The target is a bacterial DNA-binding transcriptional regulator of the MerR family, possibly a single domain of the full protein. The binder is a nanobody (VHH), and its site is a mostly helical surface that mixes charged, polar and hydrophobic side chains.

Target sequence: MRIAELESRTGLGRHALRFYEREGLLTGVRRGANNYRDYPESAVRDATLLQQLQSLGFSLKEIGEVLAAMRAKSIDCAQGALLMAQKRAAVDAQIAQLRQVSKVLAREQQRLQERAAQHLQSKTPTPASASGPGPGSNRPR

Starting nanobody: EVQLVESGGGLVQAGGSLRLSCVASGIIFGFFSMAWYRQPPGNERDWVATIRGDKTNYADSVKGRFTVSRDNAKNTLYLQMNSLEPEDTATYYCWDIWNDIWGQGTLVTVSS

Predicted structure:
């Protein structure tokens, strides 16, 4: 298939697909009539997997190792398991960080809601005096 | 293990509508890309639609008539097929791209 069809089937841009090809991560790409790239049917899955592994935080080197293990099914399941364990640990650390951000946002949401409620319920008149001029008693902020 | 089960196929008149379902088990649904393919009688499988996250792509022959969606809580992929034509007659398959698993297919027959 031509690159435009591969873009459609995968939802990936041609820059990403050409980058994967240049890195040797797409296999079986041939030169067809008029020297156009002709992508095999397997490129649909391979390109999709490459993008998904990058979104999980895998490096291109790690992606090459993971794809080799997935295609072979049995060459080195122990190495694949180690890579998955390392990425899981990194993801768990990110989840912990995002949980802290969620806590901060929840506190700020509550604080703002309380301020809004106090503003609506305020009955204290503002004193008519300007910032009181006391000799040497006040500093500007 | 991952299993995919398609359903919702049947006989429909031209201009009619069907909704296909693909129920997945044994995987975290919603993160990975999935696709619909179809195999017309006596022909090879043709790509119909892909869903990746919230992004969808369609074959030109089905754009504007077919809509792919998914319900992550139910682990279910959908294909809404409207304005069906006799050329849409095929066995429809869902594909889990990550695991390279296909469902058994569901037959759609569109009569004139």
């Amino acid at each position: 298939m031509r690159i435009a069809e591969l873009e459609s089937r995968t939802g990936l841009g041609r820059h990403a697909l050409r980058f994967y090809e240049r890195e040797g991560l797409l296999t079986g790409v041939r030169r067809g009539a008029n020297n156009y790239r002709d992508y095999p049917e397997s490129a649909v899955r391979d390109a999709t997997l490459l993008q998904q592994l990058q979104s999980l935080g895998f490096s291109l080197k790690e992606i090459g190792e993971v794809l080799a293990a997935m295609r072979a099914k049995s060459i080195d399941c122990a190495q694949g398991a180690l890579l998955m364990a390392q990425k899981r640990a990194a993801v768990d650390a990110q989840i912990a960080q995002l949980r802290q951000v969620s806590k901060v946002l929840a506190r700020e949401q509550q604080r703002l809601q309380e301020r809004a409620a106090q503003h609506l319920q305020s009955k204290t008149p503002t004193p008519a005096s300007a910032s009181g001029p006391g000799p040497g008693s006040n500093r500007p902020r | 293990e991952v299993q995919l089960v398609e359903s919702g196929g049947g006989l429909v008149q031209a201009g009619g509508s069907l909704r296909l379902s693909c129920v997945a088990s044994g995987i975290i649904f919603g993160f990975f890309s999935m696709a619909w393919y179809r195999q017309p009688p006596g022909n090879e499988r043709d790509w119909v639609a892909t869903i990746r996250g919230d992004k969808t792509n369609y074959a030109d022959s089905v754009k504007g008539r077919f809509t792919v969606s998914r319900d992550n809580a139910k682990n279910t992929l959908y294909l809404q097929m409207n304005s069906l034509e006799p050329e849409d007659t095929a066995t429809y398959y869902c594909w889990d791209i990550w695991n390279d698993i296909w469902g058994q297919g569901t037959l759609v027959t569109v009569s004139s």

All structures and outcomes here are computed predictions, unconfirmed by experiment. Residues are numbered sequentially along each chain rather than by an antibody scheme.

At the start, the binder's CDR1 lies against target Gln52 and Leu56, CDR2 hydrogen-bonds to the backbone of target Arg9 and Gly11, and CDR3 covers a helical face from target Val44 to Leu53. Framework Trp47 rests on target Ser8 and Arg9. Each mutant is compared with the baseline, the best design so far.

The first mutant combines F32L in CDR1 with T50P in CDR2. Binder Phe32 rests against target Gln52, and binder Thr50 hydrogen-bonds to the backbone of target Arg9. The pair ranks far worse, and no reliable binding pose emerges. Proline removes a hydroxyl and may distort the strand, but the two replacements cannot be judged separately here.

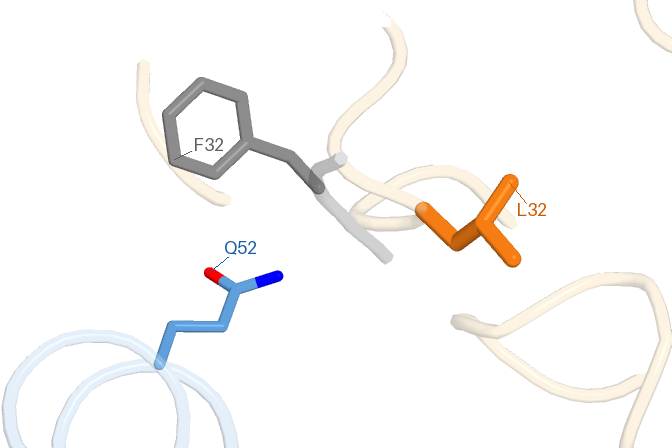
F32L beside target Gln52, overlaid on the baseline pose, with the old side chain gray, the new one orange and target residues blue. These views use one predicted model apiece and draw its polar contacts as dashes; some don't hold up in repeat predictions, and the text doesn't count them.

F32P changes the same phenylalanine, the neighbor of target Gln52, on its own. The predicted effect is strongly negative, and the binder's placement becomes uncertain. Proline probably restricts the shape of CDR1 while offering less surface for packing.

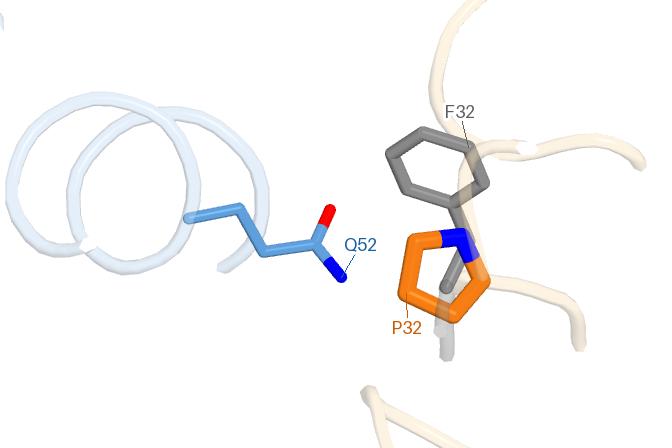
F32P with target Gln52.

R52I replaces the CDR2 arginine that hydrogen-bonds to the backbone of target Gly11. The calculation strongly disfavors it. Isoleucine touches target Thr10, Thr48 and Gln51, while binder Trp95 loses contact with target Val44. The new packing apparently cannot substitute for a long side chain that donates hydrogen bonds.

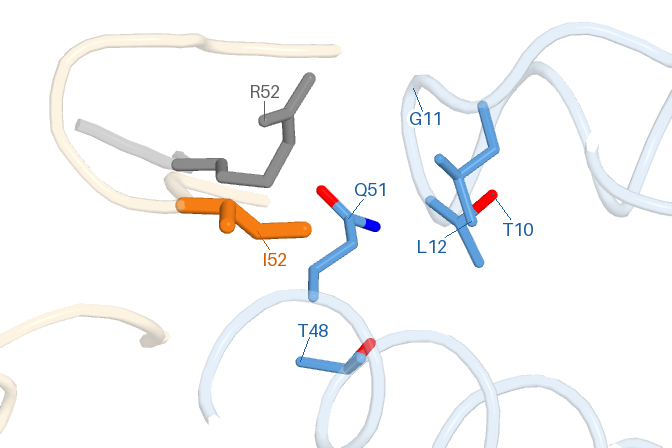
R52I among target Thr10, Gly11, Thr48 and Gln51.

In CDR3, I97E alters a residue that lies against target Arg45 and Thr48 and bonds to Arg45 through its own backbone. This mutant ranks far worse and yields no dependable pose. Although glutamate could in principle pair with the arginine, the position seems to need nonpolar packing, and partly burying a charge is costly.

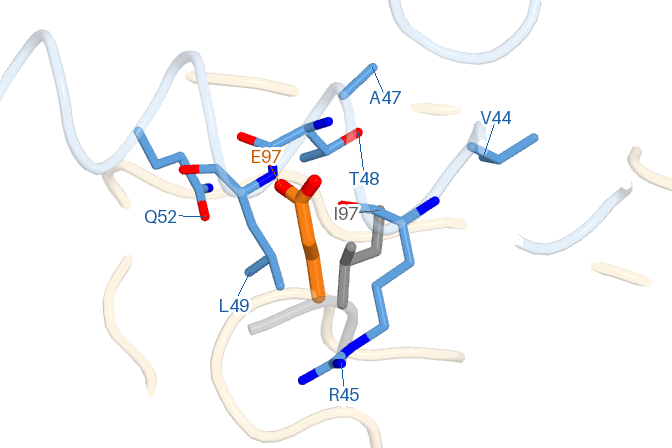
I97E overlaid on the baseline pose, near target Arg45, Thr48 and Leu49.

The next mutant pairs F31Y with I97W. Binder Phe31 in CDR1 contacts target Leu56, and binder Ile97 contacts target Arg45 and Thr48. Together the replacements are predicted to impair binding severely, leaving the complex poorly defined. Tryptophan may be too bulky here, though its effect is not isolated.

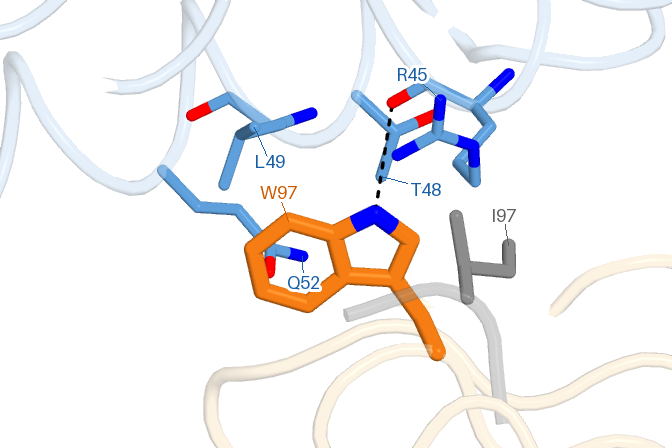
I97W with target Arg45, Thr48, Leu49 and Gln52.

S33G removes the side chain of a CDR1 serine that hydrogen-bonds to target Gln52. The predicted effect is positive, and this mutant becomes the baseline. Gly33 has no consistent target contact, but binder Phe31 gains packing and a backbone hydrogen bond with target Gln52, and binder Phe32 reaches target Leu49. The CDR2 bonds to target Arg9 and Gly11 drop out, as does the contact of binder Trp98 with target Gln52. Glycine plausibly lets its neighbors settle more closely against the helix.

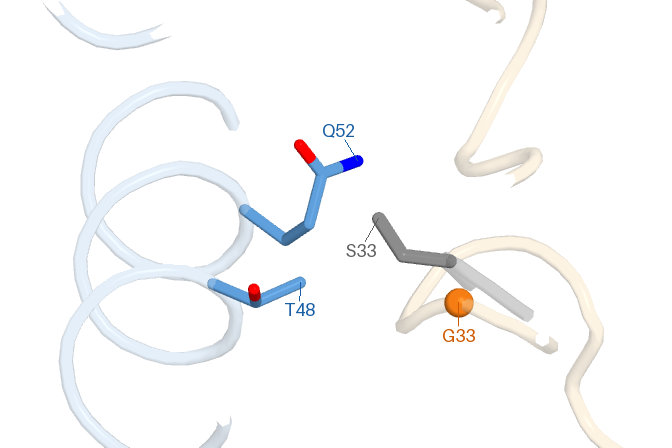
S33G near target Thr48 and Gln52.

On this background, F32L is combined with I97F. Binder Phe32 now touches target Leu49, Gln52, Leu53 and Leu56, while binder Ile97 touches target Arg45, Thr48 and Leu49 and keeps its backbone bond to Arg45. The mutant ranks better, so both replacements join S33G in the baseline.

Leu32 retains all of those partners except Leu56, and Phe97 covers the same residues as the isoleucine, although the backbone bonds from binder positions 97 and 98 to target Arg45 disappear. A bond from binder Arg52 to target Gln51 also goes. In return, binder Phe29 meets target Leu56, and framework Tyr37 packs against and hydrogen-bonds to target Glu41. The gain may come from this broader footprint, and neither replacement can be credited alone.

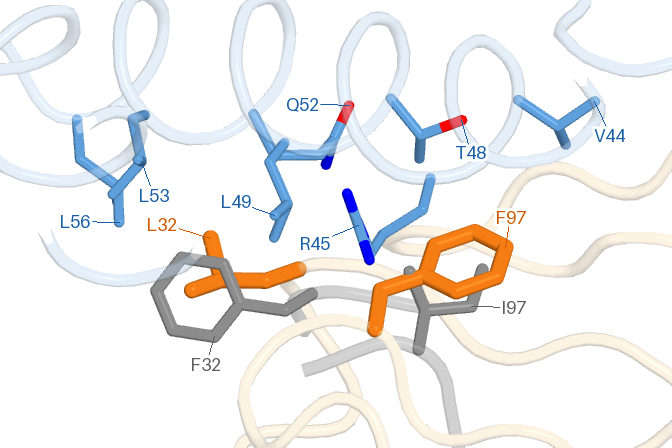
F32L and I97F with target Arg45, Thr48, Leu49, Gln52, Leu53 and Leu56.

F31E comes together with Y58H in CDR2. Binder Phe31 lies against target Gln52 and Leu56, whereas binder Tyr58 has no regular target partner. The pair is strongly disfavored by the calculation. Glu31 keeps the backbone bond to target Gln52 but loses the packing, and His58 finds no partner either. A charge beside target Leu56 is a likely cause, though Y58H could act indirectly.

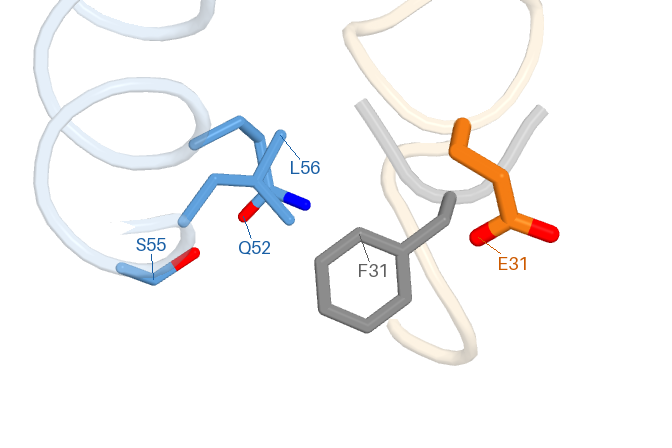
F31E near target Gln52, Ser55 and Leu56.

T50D replaces the CDR2 threonine, which in the current baseline again bonds to the backbone of target Arg9. It ranks far worse, with no trustworthy pose. Threonine's hydroxyl can donate a hydrogen bond to a backbone carbonyl and a charged aspartate cannot, which may explain the result.

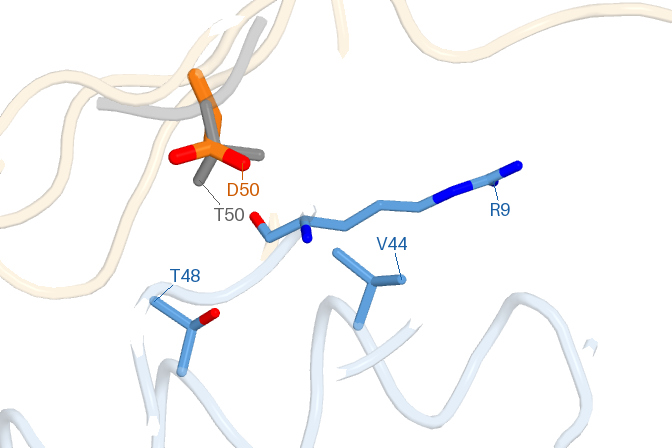
T50D overlaid on the baseline pose, with target Arg9, Val44 and Thr48.

Another mutant joins F31Q to D100Y. Binder Phe31 contacts target Gln52 and Leu56, and Asp100 in CDR3 forms a salt bridge with target Arg45. The predicted effect is strongly negative, and the binder cannot be placed with confidence. Loss of the charge pair is a plausible reason, with a possible contribution from losing the ring at position 31.

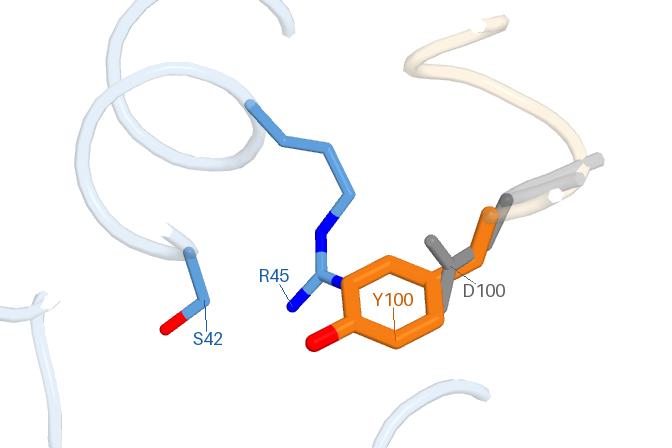
D100Y overlaid on the baseline pose, beside target Ser42 and Arg45.

F31H puts a smaller, more polar ring in place of the one against target Gln52 and Leu56. It ranks about the same, and the baseline stands. His31 keeps only the backbone bond to target Gln52, binder Phe29 leaves target Leu56, and framework Asp46 gains a salt bridge with target Arg9. Either the lost packing matters little or the new bridge offsets it.

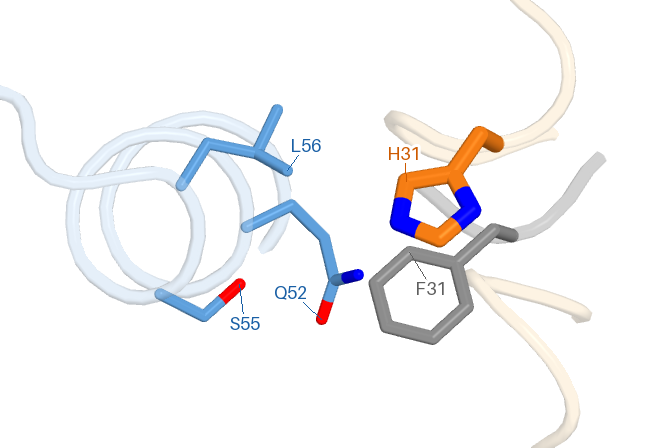
F31H with target Gln52, Ser55 and Leu56.

F31Y, now alone, adds a hydroxyl to that same phenylalanine. The predicted effect is neutral, and Phe31 stays. Tyrosine preserves the backbone bond to target Gln52 and the contact with target Leu56, though binder Phe29 again loses its hold on that leucine. This tolerance points toward I97W as the trouble in the earlier pairing, although the background has since changed.

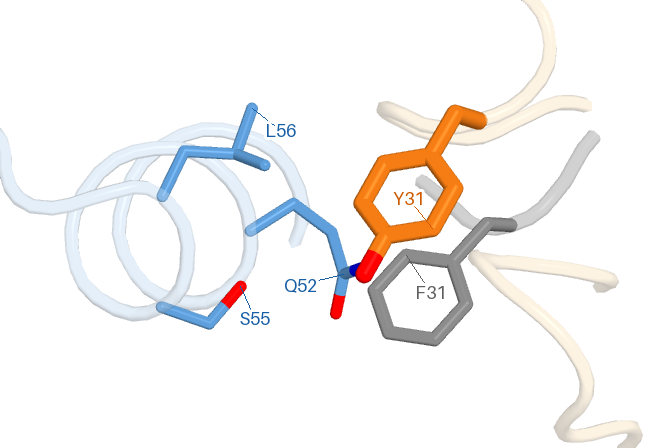
F31Y with target Gln52, Ser55 and Leu56.

R52D reverses the charge of binder Arg52, which now bonds to the backbone of target Thr10 and lies along target Thr48 and Gln52. It is predicted to impair binding greatly, and no clear pose results. Aspartate probably lacks both the reach and the hydrogen-bond donors this position uses.

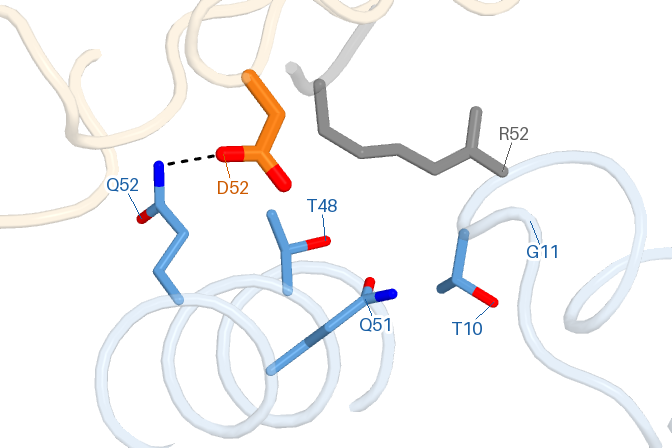
R52D among target Thr10, Gly11, Thr48 and Gln52.

L32V is paired with N57V. Binder Leu32 touches target Leu49, Gln52 and Leu53, and Asn57 in CDR2 bonds to the backbone of target Ser8. The calculation shows no real preference, so neither is carried forward. Val32 keeps the leucine's partners, while Val57 trades the hydrogen bond for contact with target Gly11. Binder Ile27 and Phe29 reach target Cys77 and Met84, respectively, and binder Arg52 bonds to the backbone of target Gly11. These additions may merely balance what is given up.

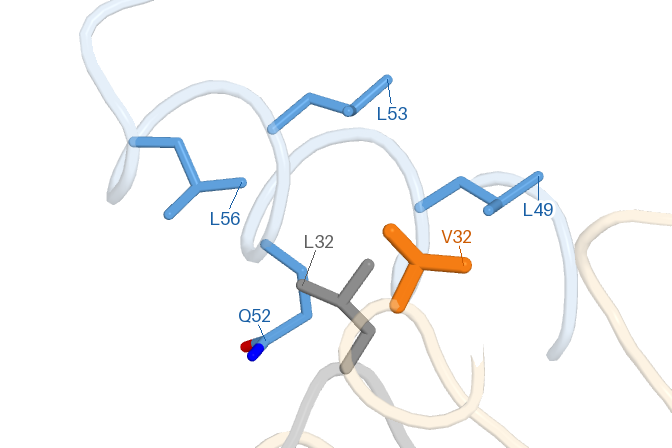
L32V with target Leu49, Gln52, Leu53 and Leu56.

R52H with D100Y changes both the binder arginine bonded to target Thr10 and the binder aspartate paired with target Arg45. The mutant ranks far worse, and its docking is uncertain. Histidine is shorter than arginine and tyrosine is uncharged, so either replacement could remove a polar anchor.

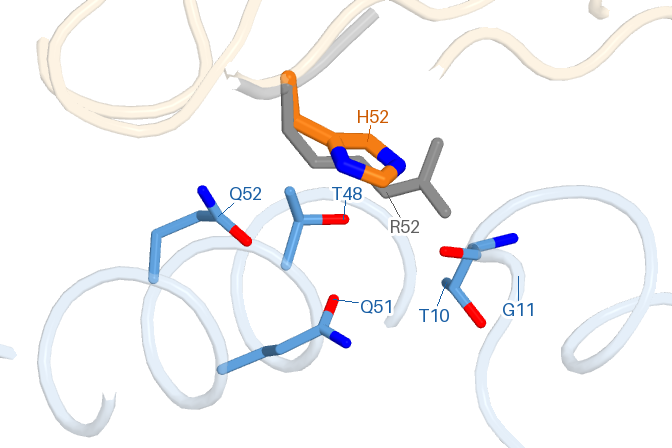
R52H overlaid on the baseline pose, near target Thr10, Thr48 and Gln52.

D100S changes only the aspartate that packs and pairs with target Arg45. The calculation strongly disfavors it and finds no convincing pose. Because this replacement stands alone, it is the clearest evidence that the salt bridge helps hold the modelled complex together.

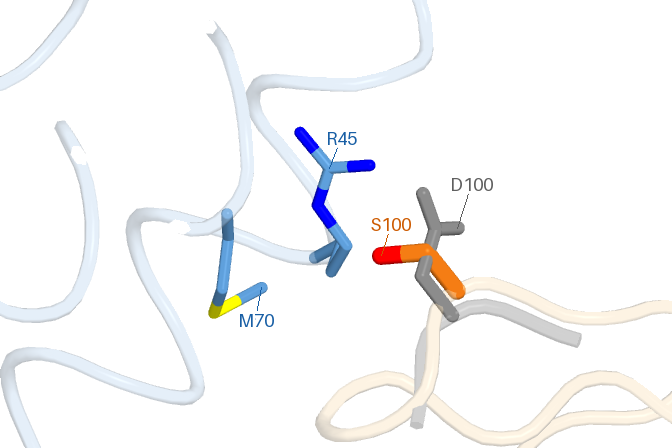
D100S overlaid on the baseline pose, with target Arg45 and Met70.

W95Q replaces the CDR3 tryptophan lying against target Glu41 and Arg45. The predicted effect is negative. Glutamine only grazes Arg45, and binder Trp47 loses contact with target Ser8. The broad indole ring likely covers the nonpolar stems of the charged side chains in a way glutamine cannot.

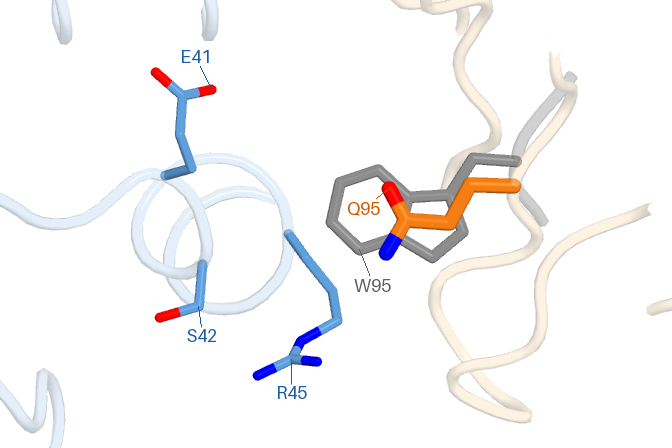
W95Q near target Glu41, Ser42 and Arg45.

F97Y is combined with D100S. Binder Phe97 covers target Arg45, Thr48 and Leu49, and binder Asp100 pairs with the same arginine. The mutant ranks far worse and has no well-defined pose. D100S alone has a similar outcome, so little can be concluded about tyrosine at position 97.

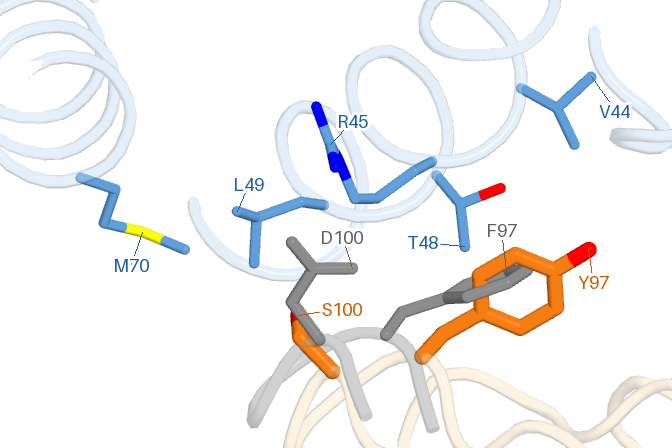
F97Y and D100S with target Arg45, Thr48, Leu49 and Met70.

The best design overall carries F32L, S33G and I97F. It ranks far better than the starting nanobody, and its interface is predicted with moderate confidence.

Final nanobody: EVQLVESGGGLVQAGGSLRLSCVASGIIFGFLGMAWYRQPPGNERDWVATIRGDKTNYADSVKGRFTVSRDNAKNTLYLQMNSLEPEDTATYYCWDFWNDIWGQGTLVTVSS

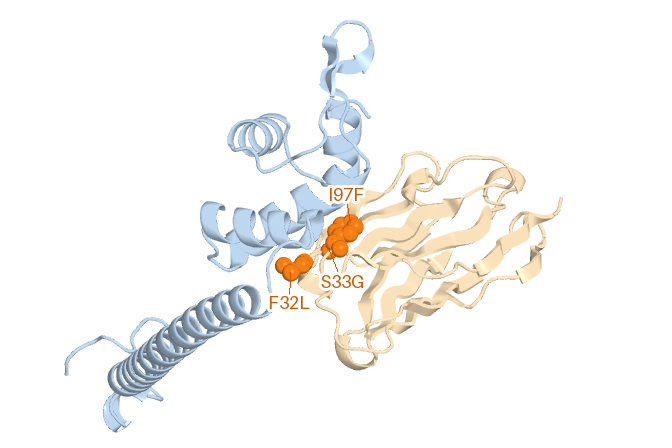
The final complex, with the target pale blue, the binder pale orange and side chains that differ from the start as orange spheres.

For this target, the predictions favor a binder that lays hydrophobic side chains along the helical face from Glu41 to Leu56 and secures them with polar anchors. Around target Arg45, they favor binder Trp95, a nonpolar residue such as phenylalanine at 97, and the negative charge of Asp100. Binder Trp98 adds contact with target Leu49 and Val66, and binder Tyr37 with target Glu41. In CDR1, glycine is preferred to serine at 33, position 32 suits a hydrophobic side chain such as leucine or valine, and position 31 accepts phenylalanine, tyrosine or histidine. In CDR2, the hydrogen-bond donors Thr50 and Arg52 suit the backbone of target Arg9 and Thr10.

The predictions argue against proline at binder position 32, acidic residues at 50, 52 and 97 and possibly 31, shorter substitutes for Arg52, glutamine in place of Trp95, and removal of the charge at 100.